How does a binder cover a largely oily groove between helices while also satisfying the polar groups along it? That is the problem posed by this DUF6457 domain-containing protein from Jonesiaceae, whose site mixes leucines, valines and glycines with threonines, a tryptophan and exposed arginines.

Target sequence: MTTPYDAMNQWAHTLTHTLHLNTPAAHNAPLAELLDLTREVAHNVARPAGPVTTYYVGLAVGLAGGDVDKAREIITELRDLIPTQEGND

Starting binder: MSEETAELIMEATSVVLFFLGYALAQAKDPKQAEEIKKIIAETFKVADKVSEEADKLELLSKLNQ

The predicted pose of the binder on its target:
Amino acid sequence: MTTPYDAMNQWAHTLTHTLHLNTPAAHNAPLAELLDLTREVAHNVARPAGPVTTYYVGLAVGLAGGDVDKAREIITELRDLIPTQEGND
Amino acid sequence: MSEETAELIMEATSVVLFFLGYALAQAKDPKQAEEIKKIIAETFKVADKVSEEADKLELLSKLNQ
């Protein structure tokens, strides 16, 4: 039984080993929340802004020492900044 | 390429870039940091190309209405 979420978890595991990332945040990365953020950014900002956003989240988490709670905080803050299409303009 | 395939590639690329940014922040060896930066640049090129192709598919879909 293989779901898209299971495939992404296996991919993340491969990446952590390949990139030699042995911190709790790398092994416990909040992939579902990260993908939700990416989708919201792509839909509300621009399709290529999703990968840019996740790159900066990773950089910020790494600079903060790999704290998993920091990753979720950053994702939450960024989701609050995303413009919405509620008829503005 | 289908819009579903483009979305999957953009999502996979986003996961890759999260870990690449993390790895760059953690890199202690300047040579390793330079290699990671090169991979980041190449990965963004893939993301840009996939996004451009998805935009073309969306436009073609509208023209065929």

The 65-residue binder lays its first helix along the site, with its second helix alongside. All structures and binding effects here are computed, not measured. Each step alters the parent, the best design so far. Swapped residues always belong to the binder, and the residues they touch belong to the target.

Q: Binder Tyr22 hydrogen-bonds to target Thr23 and lies against Leu21, Ala25, Ala26, Gly58, Val61, Gly62 and Gly66. What does Tyr22→Met do?

A: Predicted affinity rises, and this becomes the parent. Methionine keeps Leu21, Ala25, Ala26 and a backbone hydrogen bond with Gly58, but gives up the rest. A flexible chain may fit here more easily than a rigid ring.

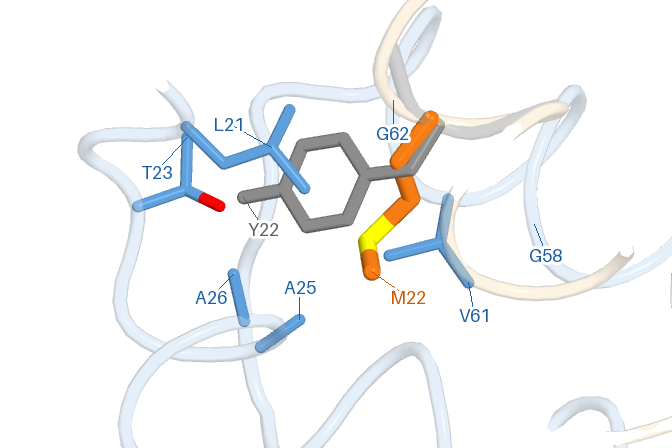
Tyr22→Met near target Leu21, Thr23 and Gly58, with the old side chain gray, the new one orange and target residues blue. In every panel, a dashed line is a polar contact in that particular model; the text follows the consensus of the predictions, so the two can differ.

Q: What about Met10→Gln + Ser14→Asp + Phe18→Val + Ala23→Phe? In order, the old residues touch Arg47 and Pro51; Thr38 and Thr54; Leu34, Thr54, Val57 and Gly58; and Leu19.

A: Predicted affinity falls. Val18 reaches only Leu34 and Val57, and Gln10 merely grazes Arg47. Lost hydrophobic packing could be responsible, as could the charge Asp14 brings into the groove.

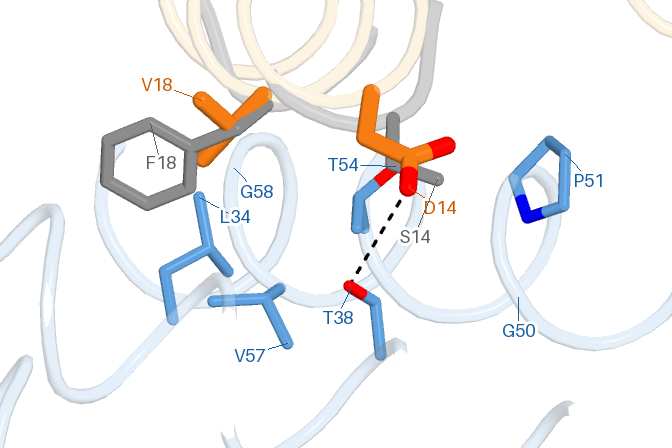
Phe18→Val and Ser14→Asp near target Leu34, Thr38 and Thr54.

Q: Binder Phe19 fills a patch around target Leu15 and Leu21, Gly21 skims Tyr55, Gly58 and Leu59, Ala23 meets Leu19, and Ala54 meets Arg47. How does Phe19→Gly + Gly21→Arg + Ala23→Met + Ala54→Met fare?

A: It is predicted to be severely damaging. The binder can no longer be placed reliably, leaving no contacts to read. Arginine plausibly lacks room where glycine sat.

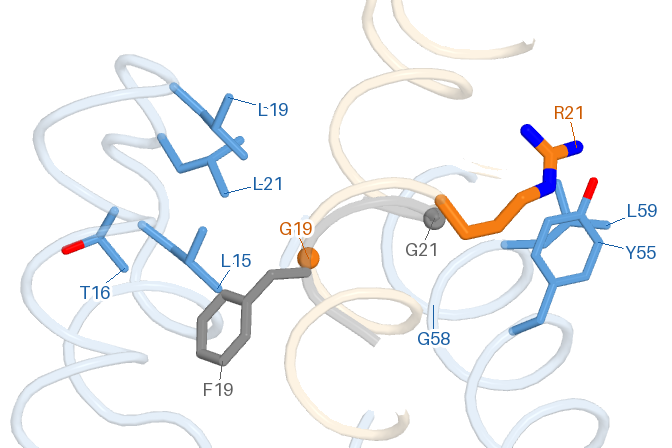
Phe19→Gly and Gly21→Arg near target Leu15, Leu21, Tyr55 and Leu59.

Q: Binder Phe19 touches target Ala12, Leu15, Leu21, Ala26, Ala29 and Leu31, while Asp48 hardly reaches Pro48. What follows from Phe19→Met + Asp48→Phe?

A: The pair is predicted to be advantageous and carries forward. Met19 keeps the first four partners, and Phe48 rests on target Pro48. Aromatic rings sit well against proline, though either swap could account for the gain.

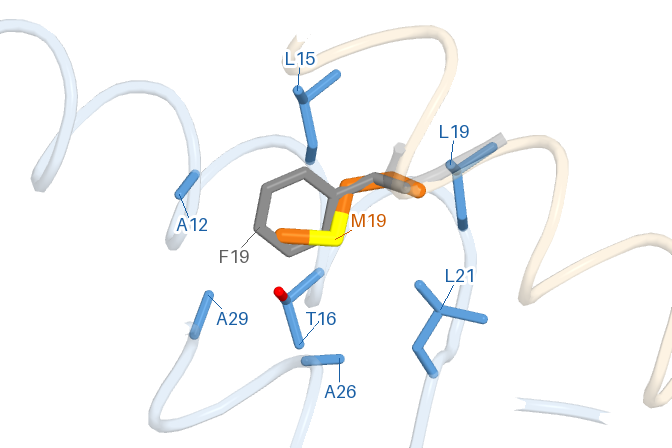
Phe19→Met near target Ala12, Leu15, Leu21 and Ala26.

Q: Binder Phe18 sits among target Leu34, Thr54, Val57 and Gly58. What happens with Phe18→Tyr?

A: Predicted affinity holds about level, so the parent stays. Tyrosine keeps those contacts and hydrogen-bonds to the backbone of target Ala25. That bond may only repay the cost of taking the hydroxyl out of water.

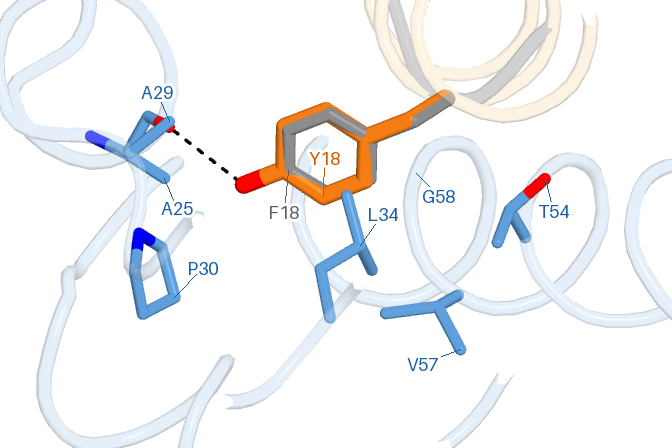
Phe18→Tyr near target Ala25, Leu34 and Val57.

Q: And Glu11→Met + Phe18→Tyr + Leu24→Met + Glu58→Arg? Binder Glu11 and Glu58 form salt bridges with target Arg39 and Arg47 respectively, Phe18 fills its pocket, and Leu24 touches Leu59.

A: The set is predicted to be tolerated, without displacing the parent. Both bridges vanish, and Arg58 puts a positive charge beside target Arg47. These bridges may be worth little, or new packing, such as Met11 on target Met8, may compensate.

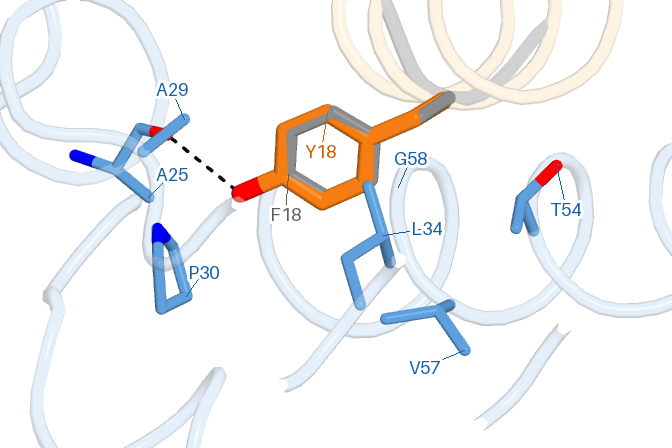
Phe18→Tyr near target Ala25, Ala29 and Leu34.

Q: Binder Met19 contacts target Ala12, Leu15, Leu21 and Ala26, and Ile40 contacts Tyr55. Where does Met19→Ala + Ile40→Val lead?

A: Predicted affinity barely moves, and the parent remains. Ala19 retains only Leu15, while Val40 still reaches Tyr55. Bulk at position 19 appears dispensable.

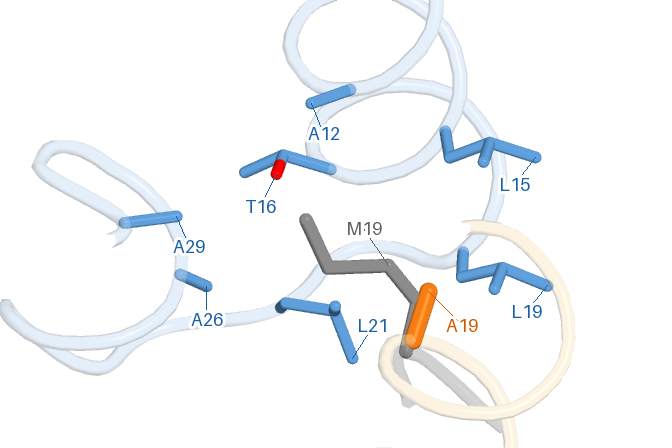
Met19→Ala near target Ala12, Leu15 and Leu21.

Q: What comes of Val15→Thr + Phe18→Met + Gly21→Ala + Asp55→Pro? Binder Val15 touches target Trp11, Ala12 and Leu31, Phe18 occupies the Leu34 pocket, Gly21 lies near Gly58, and Asp55 pairs with Arg47.

A: Predicted affinity falls sharply. Thr15 touches only Met8, Met18 loses Val57, and Ala21 presses on Tyr55, Gly58 and Leu59. Pro55 loses the salt bridge and probably disturbs the second helix, so several causes are possible.

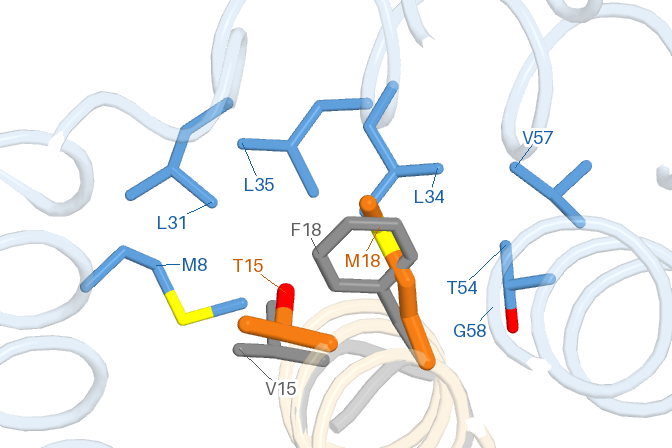
Phe18→Met and Val15→Thr near target Met8, Leu31, Leu34 and Val57.

Q: Binder Ser14 packs against target Thr54 and shares a hydrogen bond with it, while Ala23 brushes Leu21. What is the effect of Ser14→Asn + Ala23→Leu?

A: Both together are predicted to be tolerated, and the parent is unchanged. Asn14 loses the bond but touches Thr38 and Thr54, and Leu23 reaches Leu19 and Leu21. Gains and losses may cancel.

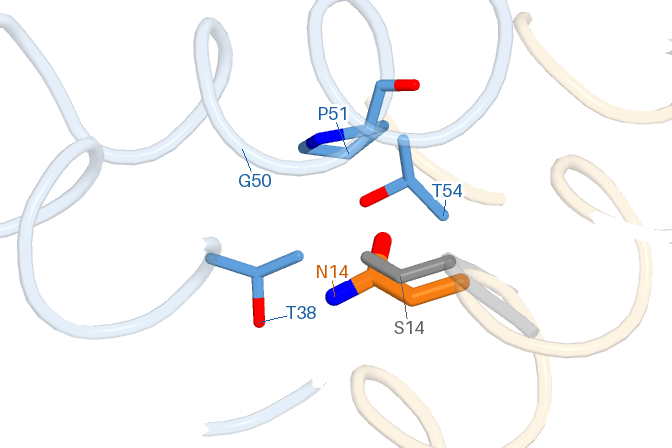
Ser14→Asn near target Thr38 and Thr54.

Q: Binder Glu34 has no lasting contact with the target. What does Glu34→Lys do?

A: Predicted affinity is essentially unchanged, and the swap is not kept. Lysine also stays clear of the target, which likely explains why reversing the charge matters so little.

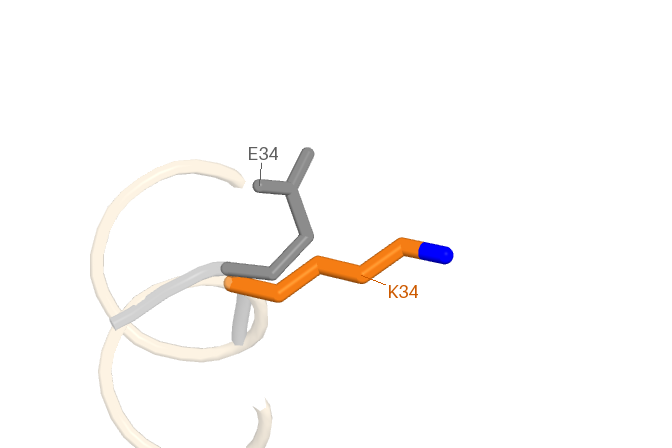
Glu34→Lys, with no target residue close enough to draw.

Q: Binder Met10 lies across target Arg47, Pro48 and Pro51, while Gln32 has no regular partner. How does Met10→Leu + Gln32→Arg turn out?

A: Predicted affinity rises, giving a new parent. Leu10 touches only Arg47, Arg32 just approaches Leu19 and His20, and binder Ala54 gains a backbone hydrogen bond to Arg47. These modest shifts do not clearly explain the gain.

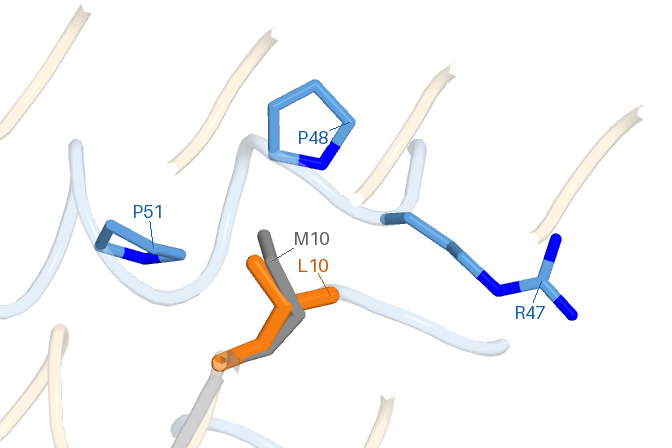
Met10→Leu near target Arg47, Pro48 and Pro51.

Q: Consider Glu11→Trp + Phe18→Ser + Gly21→Leu + Asp55→Trp. Binder Glu11 and Asp55 pair with target arginines, Phe18 covers Leu34 and Val57, and Gly21 faces Gly58. What results?

A: The combination is predicted to be heavily damaging, with no dependable bound arrangement. Serine probably leaves the pocket empty, while leucine may crowd the target helix.

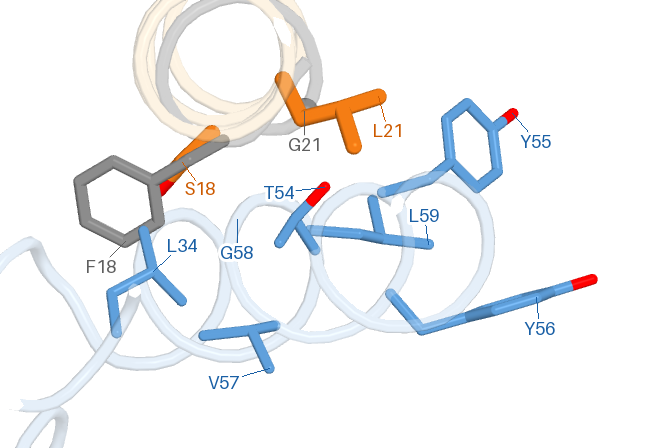
Phe18→Ser and Gly21→Leu near target Leu34, Tyr55, Gly58 and Leu59.

Q: Binder Phe18 is in its usual pocket, and Met22 touches target Leu21, Thr23, Ala25, Ala26 and Gly58. What about Phe18→Tyr + Met22→Ile?

A: Predicted affinity stays about the same, as does the parent. Tyr18 again bonds to the Ala25 backbone, and Ile22 trades Thr23 for Val61. Either aliphatic side chain seems to serve at position 22.

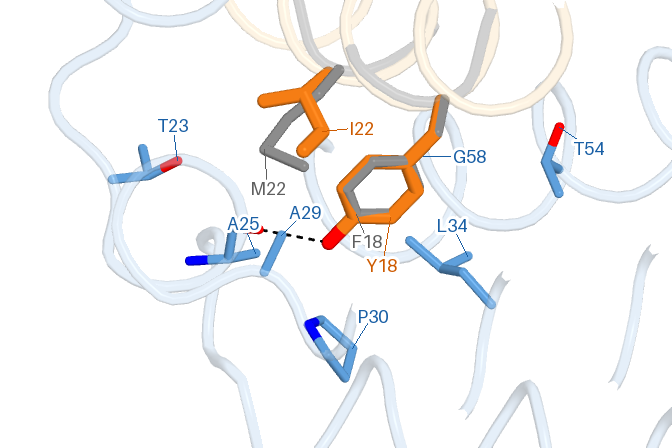
Met22→Ile and Phe18→Tyr near target Thr23, Ala25 and Gly58.

Q: How does Glu11→Val + Phe18→Leu + Phe44→Leu + Ala54→Leu compare? Binder Glu11 pairs with target Arg39, Phe18 spans Leu34 to Gly58, Phe44 covers Pro51, Val52 and Tyr55, and Ala54 meets Arg47.

A: These swaps are predicted to be damaging. Leu18 loses Thr54 and Gly58, Leu44 keeps only Val52, and the Arg39 bridge and Ala54's hydrogen bond disappear. Leucine probably cannot cover what the broad rings did.

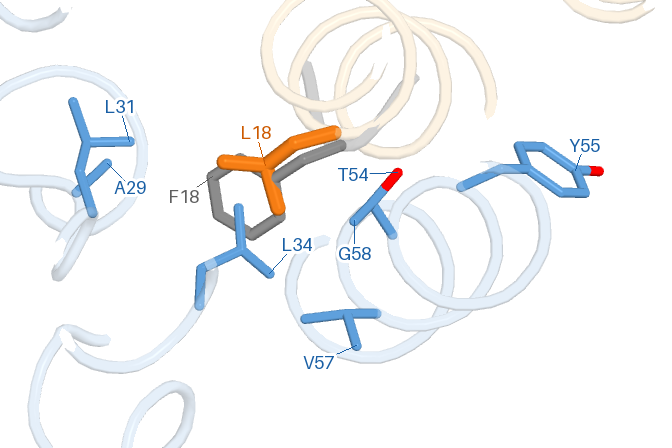
Phe18→Leu near target Leu34, Thr54, Val57 and Gly58.

Q: Binder Met19 and Met22 flank target Leu21, Ala25 nestles against Leu59, Gly62 and Leu63, and Phe44 rests on Pro51, Val52 and Tyr55. What follows from Met19→Val + Met22→Lys + Ala25→Trp + Phe44→Met?

A: Predicted affinity falls steeply. Val19 and Lys22 both lose Leu21, and Met44 loses Pro51, although Lys22 bonds to the Gly66 backbone. Charge in an oily patch, or tryptophan in a space suited to alanine, could be the cause.

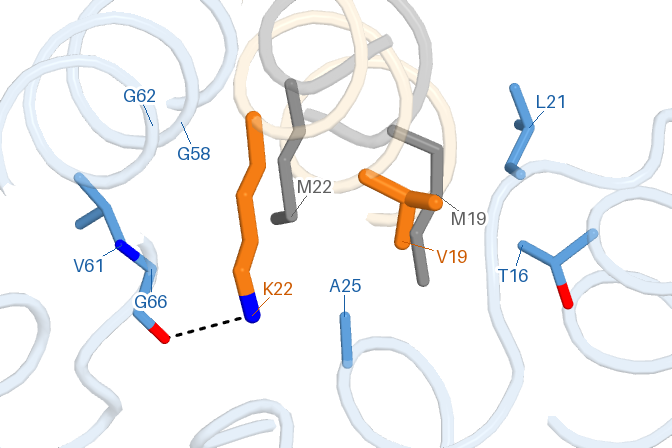
Met22→Lys and Met19→Val near target Thr16, Leu21 and Gly66.

Q: What does Ala12→Glu + Thr13→Lys + Val16→Thr + Gln26→Met do? Binder Ala12 contacts target Met8 and Trp11, Thr13 has no steady partner, Val16 touches Trp11 and Leu15, and Gln26 touches Thr23 and bonds to the Gly62 backbone.

A: The set is predicted to be advantageous and becomes the parent. Glu12 and Thr16 each hydrogen-bond to Trp11, Met26 packs against Thr23 and Gly62, and Lys13 stays free. Polar partners may suit this tryptophan, though no swap is isolated.

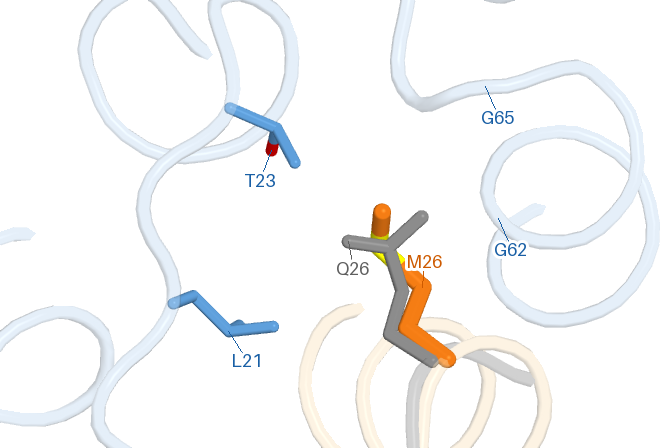
Gln26→Met near target Leu21, Thr23 and Gly62.

That parent is the best design overall, with predicted affinity far above the start and a confidently modelled interface.

Final binder: MSEETAELILEEKSVTLFMLGMALAMAKDPKRAEEIKKIIAETFKVAFKVSEEADKLELLSKLNQ

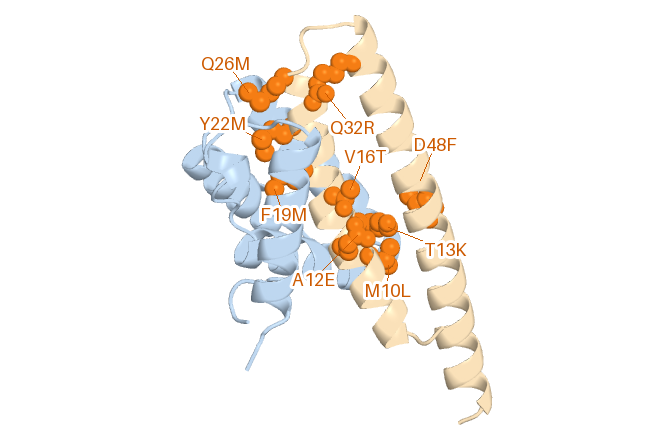
The final complex, with the target pale blue, the binder pale orange and side chains that differ from the start as orange spheres.

The predictions favor a hydrophobic core led by an aromatic ring at binder position 18, against target Leu34, Thr54, Val57 and Gly58. Binder Val15, Leu17 and Phe44 support it, with methionine or isoleucine at 22 and a small residue at 25. Position 19 takes methionine or alanine.

At the edges, the favored design offers Glu12 and Thr16 to target Trp11, and Phe48 to target Pro48. Its acidic residues pair with target Arg39 and Arg47, though some of those bridges seem expendable.

The changes to avoid are nonaromatic residues at binder position 18, anything larger than glycine at 21, and probably smaller residues at 44, lysine at 22, tryptophan at 25 or proline at 55. Each appears only among other swaps, so these cautions remain inferences.